Minibinder design against a phage endonuclease V

The target was endonuclease V from Caudoviricetes, the tailed bacteriophages. Its site combined a positively charged helical face with a neighbouring stretch of helix and loop. All structures and binding effects described here were calculated, not measured.

Target sequence: MTRINTVHPSDLTDQWLLAEWRELPRIVNELEKHPQRFNIKKIPKQFTLNTGHVTFFRDKLLFLAKRHRELKRELRRRNIKHDRRIKVELHYLQSHIKMFACNDWEPKQEDHSILIERLQERFDLRKKAYHLTEDGDKAIINCEHSFNQYLNNKLAKYF

Starting binder, 63 residues: QSEESRRDTREILEEYLADLIRRAAAGKISREEMIMALENALEQAKGFPRLARIIREILEAAR

Structure prediction before any mutation:
Amino acid sequence: MTRINTVHPSDLTDQWLLAEWRELPRIVNELEKHPQRFNIKKIPKQFTLNTGHVTFFRDKLLFLAKRHRELKRELRRRNIKHDRRIKVELHYLQSHIKMFACNDWEPKQEDHSILIERLQERFDLRKKAYHLTEDGDKAIINCEHSFNQYLNNKLAKYF
Amino acid sequence: QSEESRRDTREILEEYLADLIRRAAAGKISREEMIMALENALEQAKGFPRLARIIREILEAAR
């Protein structure tokens, strides 16, 4: 499944950062492979994490390209191994997509709230611990207490 | 927006513009398609006065 997180990449756990790095290009690659899926009239007006999540981003390709670069910079800062061949390039898209889809986007507070609720749900259903690497130190996030500390330290600024 | 984010925006728009011009010169897009794509690029370039001026000059020549 493809999830584009709204918070800055530096505020994501190592696992969520790497997952988004791998998943974000799928939205652009799908448009390259299946350009008929682009329909400017059917772009949802609101960010969701349910039906319409991927479609919402189909006209926000400038945002996605910028975000992919920031995800890479953050993976490098944490010294996390990742597939360096993965690129997000807009110039291969058909002209009618490029004319309408190369837009930026700024998440609203309500978008962050939707995301953070989902991240709590994902943590609650976890099968393994999460980690947050900062300045070479790895914080383990594996229980309610450590997750609440992570929320307070990294995500509370988005409320 | 951070300075890194601003630089990314400028670079992505510059790459997009360069590709658009190349394809127009090769006859791979119509004049109308080029104008519409330039108008969208101009909207995204509002925070970059030099780039916006360049796009406007190309638009004026194309119209």

At the outset, the binder's first helix lay against target Leu62, Lys66, Arg69, Arg73 and Lys98, while its second met target Met99 through Asp104. Every change was made to the current lead, initially this starting binder.

Round 1. Glycine in place of Ala24, with isoleucine in place of Glu33, outperformed the start in silico and became the current lead. Position 24 had no stable target contact either way. Ile33 kept the glutamate's contact with target Met99, while binder Ile29 took over at target Ser95. A nonpolar side chain plausibly suited the methionine better.

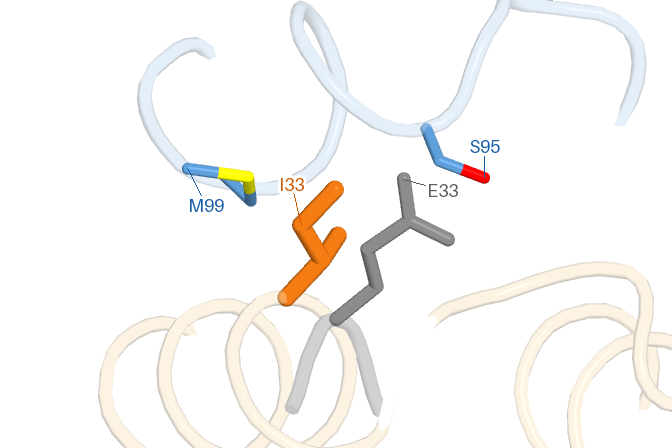
Isoleucine in place of Glu33 near target Ser95 and Met99, with the old side chain gray, the new orange and target residues blue. Only one of the repeated predictions is pictured each time, with dashes for its possible hydrogen bonds; only those that persist from model to model count as bonds in the text.

Round 2. Predicted affinity increased with glutamine in place of Met36 and asparagine in place of Gln44, and both were kept. Gln36 still touched target Met99 but left Phe100. The shorter Asn44 retained hydrogen bonds to target Asn103 and the Asp104 backbone and added one to the Cys102 backbone, perhaps fitting that loop more closely.

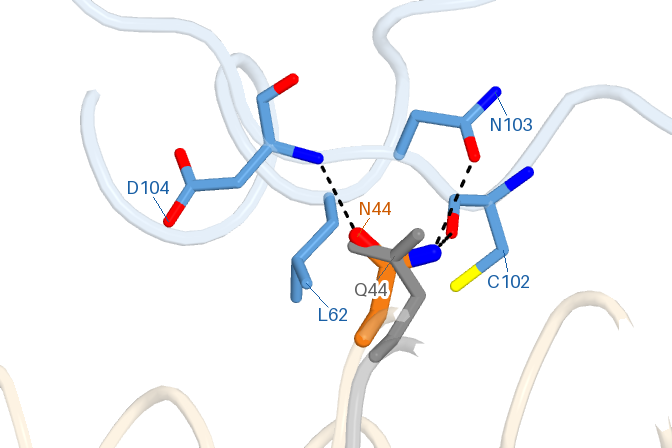
Asparagine in place of Gln44, with target Leu62, Cys102, Asn103 and Asp104.

Round 3. Leucine in place of Tyr16, glutamate in place of Arg23 and tyrosine in place of Ala41 came out ahead in the prediction, giving a new current lead. Arg23 had sat near the like charge of target Lys98; Glu23 formed a salt bridge with it and hydrogen-bonded to Ser95. Leu16 still packed against target Lys98 and Cys102. Tyr41 reached target Lys98 and Met99, which alanine had not, and supplied the hydrogen bond to the Lys98 backbone that Tyr16 had made. Any of the three could have helped.

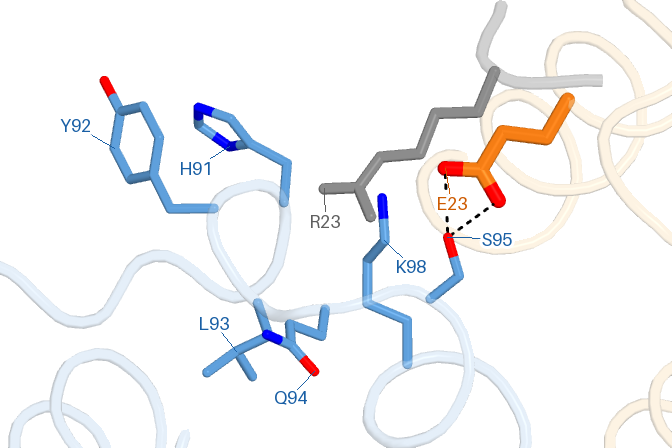
Glutamate in place of Arg23, with target residues including His91, Ser95 and Lys98.

Round 4. Proline in place of Glu15 and aspartate in place of Glu57 left predicted affinity about level, so the current lead stayed. Glu15 had only grazed target Arg69, and neither new residue held a target contact. Binder Glu23 lost its salt bridge without evident cost.

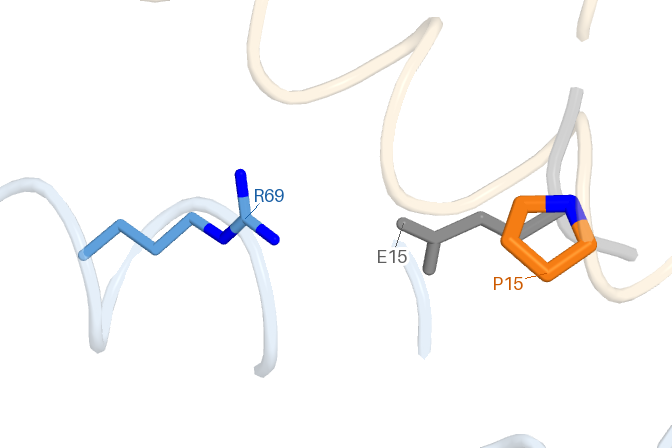
Proline in place of Glu15, with target Arg69.

Round 5. With glutamine in place of Glu4 and valine in place of Leu20, the design underperformed in silico and was dropped. Val20 still met target Met99. Gln4 rested against target Arg73 but lacked the glutamate's salt bridges to Arg73 and Arg77, which probably outweighed any relief from repulsion by target Glu70.

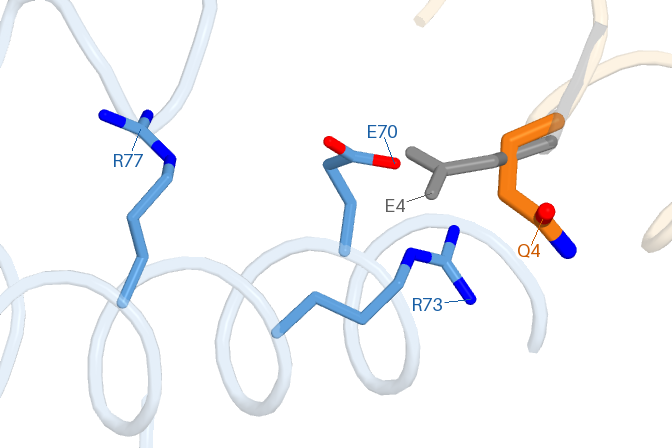
Glutamine in place of Glu4, with target Glu70, Arg73 and Arg77.

Round 6. Tryptophan in place of Glu23 and phenylalanine in place of Leu51 decreased predicted affinity and were not kept. Position 51, in the third helix, remained off the interface. Trp23 lay against target Ser95 and Lys98, but bulk seemed a poor substitute for the hydrogen bond and salt bridge.

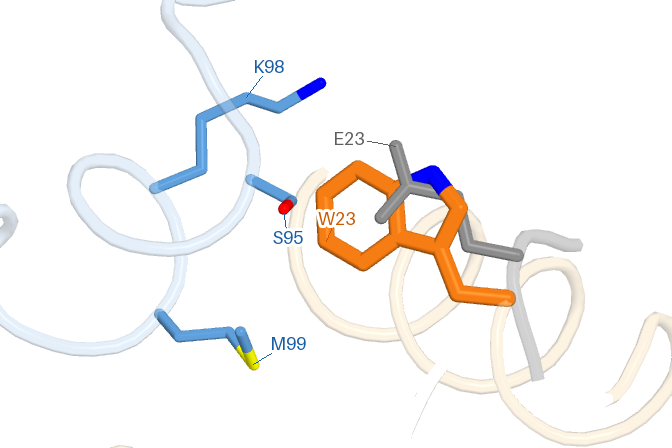
Tryptophan in place of Glu23, with target Ser95, Lys98 and Met99.

Round 7. Proline in place of Glu3, glutamine in place of Glu4 and tryptophan in place of Glu23 came out far behind in the prediction and were discarded. Position 3 made no lasting target contact. Salt bridges disappeared at both ends of the first helix, to target Arg73, Arg77 and Lys98, and these losses may have compounded.

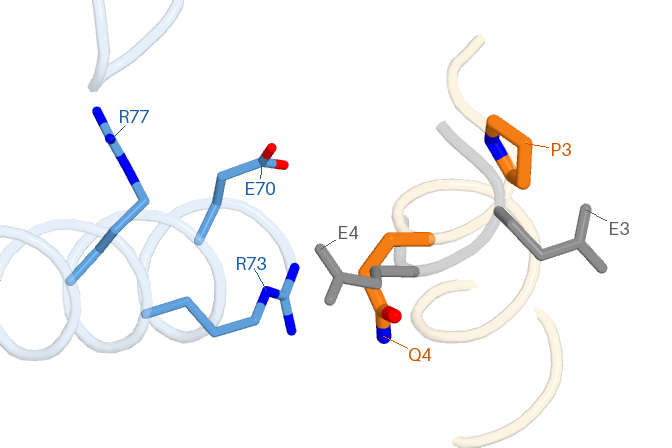
Glutamine in place of Glu4 and proline in place of Glu3, with target Glu70, Arg73 and Arg77.

Round 8. Pairing glutamine in place of Glu4 with arginine in place of Glu43 lowered predicted affinity, leaving the current lead unchanged. Arg43 only brushed target Asn103, and binder Asn40 and Tyr41 each lost a hydrogen bond. Gln4 again gave up the arginine salt bridges, a likely common cause in the designs carrying it.

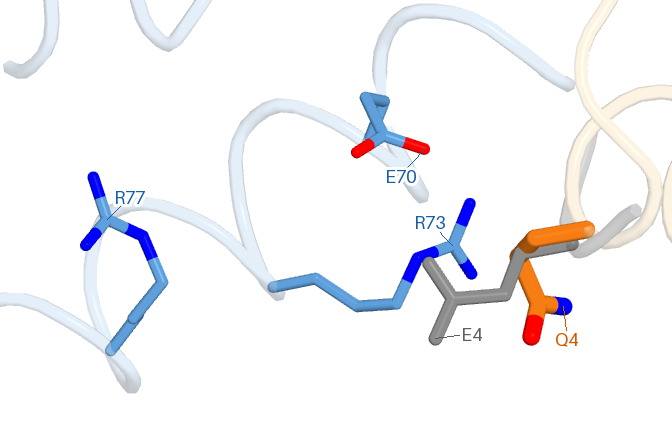
Glutamine in place of Glu4, beside target Glu70, Arg73 and Arg77.

Round 9. Alanine in place of Leu16, threonine in place of Asp19 and valine in place of Asn44 underperformed by a wide margin in silico and were set aside. Ala16 no longer reached target Lys98 or Cys102, Thr19 lost the salt bridge to Lys98, and valine's side chain could not hydrogen-bond to target Asn103 or Asp104. Their separate costs were unresolved.

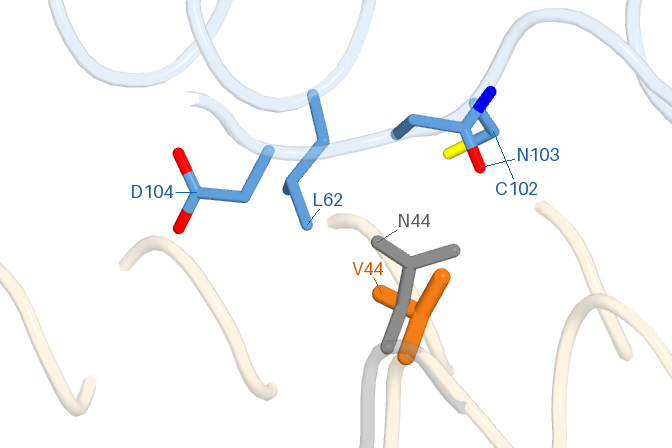
Valine in place of Asn44, with target Leu62, Cys102, Asn103 and Asp104.

Round 10. Predicted affinity fell sharply with lysine in place of Arg7, leucine in place of Ile33 and aspartate in place of Ala37; none was retained. Lys7 avoided the like charge of target Arg73. However, Leu33 left target Met99, and Asp37 traded packing against it for a hydrogen bond to its backbone. Losing nonpolar cover on the methionine was a plausible cause.

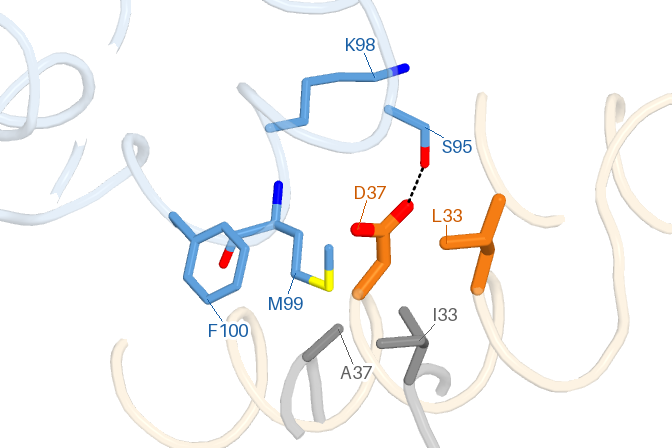
Aspartate in place of Ala37 and leucine in place of Ile33, with target Ser95, Lys98, Met99 and Phe100.

Round 11. Glutamate in place of Ser5 and aspartate in place of Glu15 performed about the same in silico, and the current lead stood. Ser5 had been marginal to the interface. Glu5 hydrogen-bonded to target His8 but approached the like charge of target Glu70, effects that may have cancelled. Asp15 lost only a faint contact with target Arg69.

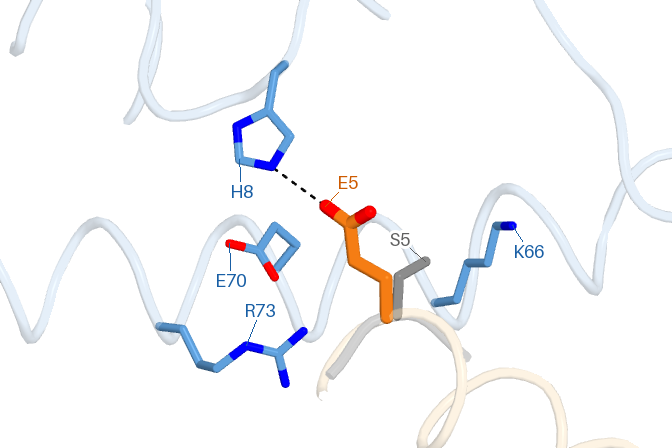
Glutamate in place of Ser5, with target His8, Lys66, Glu70 and Arg73.

Round 12. Glutamate in place of Leu13 and lysine in place of Glu23 finished far behind in the prediction and were dropped. Glu13 largely lost the leucine's hydrophobic contact with target Leu62, while Lys23 faced target Lys98 with a like charge instead of a salt bridge. Both probably cost something.

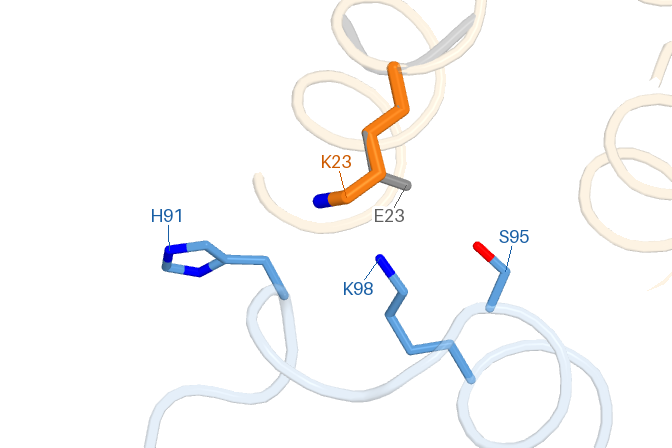
Lysine in place of Glu23 near target His91, Ser95 and Lys98, with the old binder overlaid on the new pose.

Round 13. Glutamine in place of Asp8, lysine in place of Glu11 and glutamine in place of Leu16 greatly decreased predicted affinity, so the current lead remained. The first two removed salt bridges to target Arg69, and Gln8 also lost the one to Arg73. Gln16 touched target Cys102 but no longer Lys98. Poorer charge matching and packing likely both contributed.

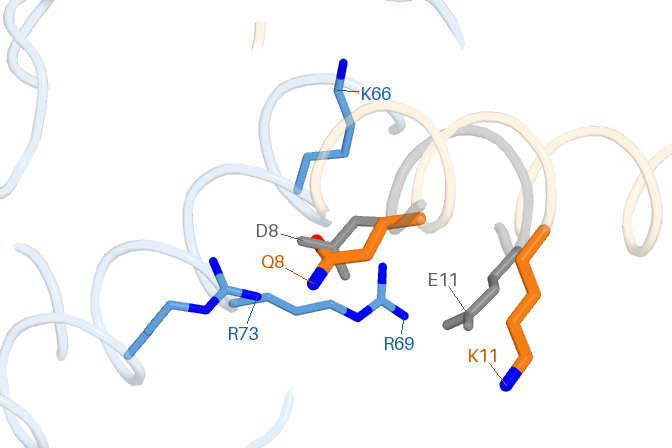
Glutamine in place of Asp8 and lysine in place of Glu11, with target Lys66, Arg69 and Arg73.

Round 14. A design with lysine in place of Glu23, histidine in place of Gln36 and serine in place of Asn40 heavily underperformed in silico and was not pursued. Lys23 again opposed target Lys98, presumably unfavorably. His36 met target Met99 rather than Phe100, and Ser40 kept the hydrogen bond to the Met99 backbone but lost the one to target Asn103.

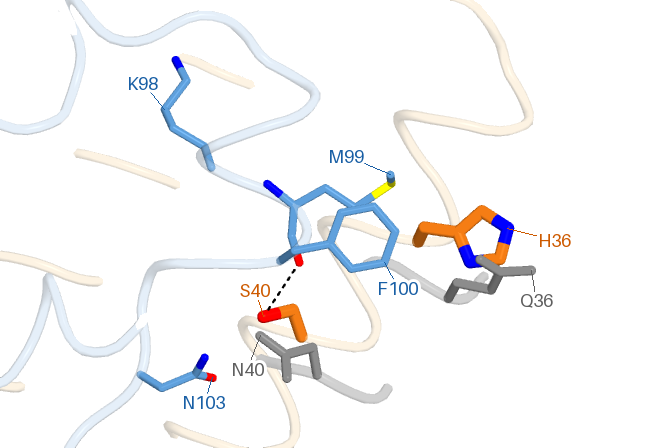
Serine in place of Asn40 and histidine in place of Gln36, with target Lys98, Met99, Phe100 and Asn103.

Round 15. Alanine in place of Ser5 and glutamate in place of Leu16 came out far behind in the prediction and were discarded. Position 5 stayed peripheral. Glu16 formed a salt bridge with target Lys98, but it left Cys102, and binder Glu23 lost its own bridge. Together with the alanine and glutamine variants, this suggested that position 16 needed hydrophobic bulk.

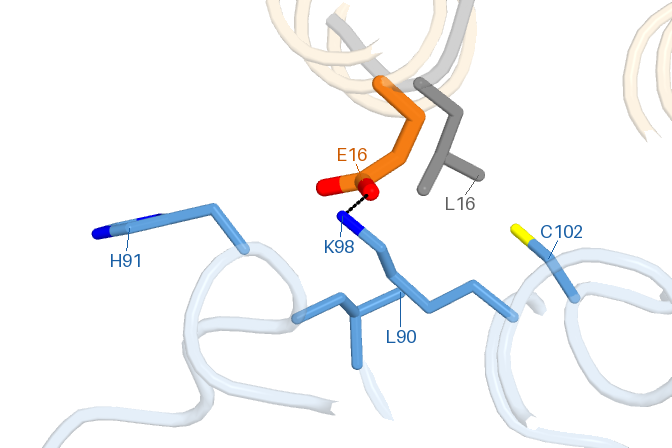
Glutamate in place of Leu16, with target Leu90, His91, Lys98 and Cys102.

Round 16. Proline in place of Ser5 and proline in place of Glu23 brought a large decrease in predicted affinity, and neither was kept. Pro5, like serine, only skimmed the target. Pro23 lost the contacts with target Ser95 and Lys98, and binder Thr9 lost its hydrogen bond to target Lys66. The prolines may also have distorted the first helix.

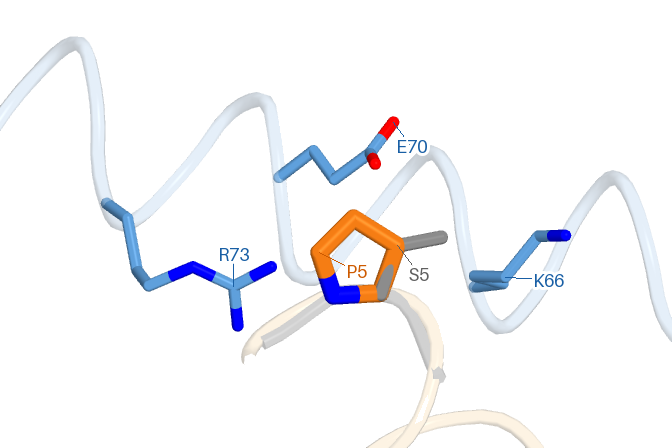
Proline in place of Ser5, with target Lys66, Glu70 and Arg73.

The best design was that of round 3, carrying Leu16, Glu23, Gly24, Ile33, Gln36, Tyr41 and Asn44. It far outperformed the start in silico, with a confidently predicted interface.

Final binder: QSEESRRDTREILEELLADLIREGAAGKISREIMIQALENYLENAKGFPRLARIIREILEAAR

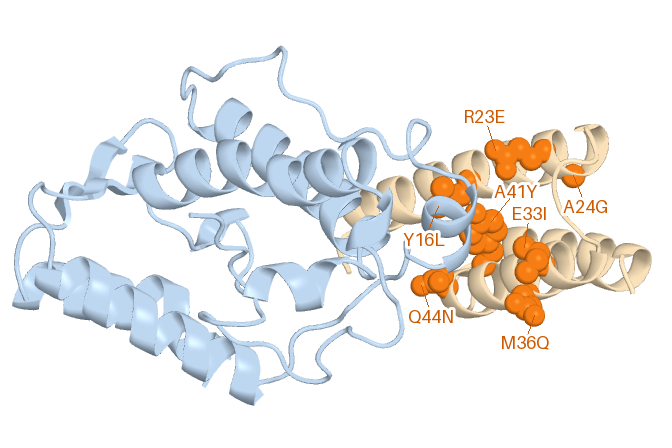
The final complex, with the target pale blue, the binder pale orange and side chains differing from the start as orange spheres.

Although no change was tested alone, the predictions favored an acidic first helix: binder Glu4, Asp8 and Glu11 facing target Arg69, Arg73 and Arg77, and binder Asp19 and Glu23 facing target Lys98. Between these groups they favored hydrophobic residues, with binder Ile12 and Leu13 on target Leu62, and binder Leu16 against target Lys98 and Cys102. Target Met99 was best covered by binder Leu20, Ile33, Ala37 and Tyr41, while the target loop around Asn103 suited the hydrogen-bonding amides of binder Asn40 and Asn44.

Binder positions 15 and 57 appeared tolerant, and position 5 accepted glutamate. The predictions argued against neutralizing or reversing the interface acids, shrinking Leu16, placing polar or charged side chains at positions 13, 16 or 37, and putting prolines at contact positions such as 23.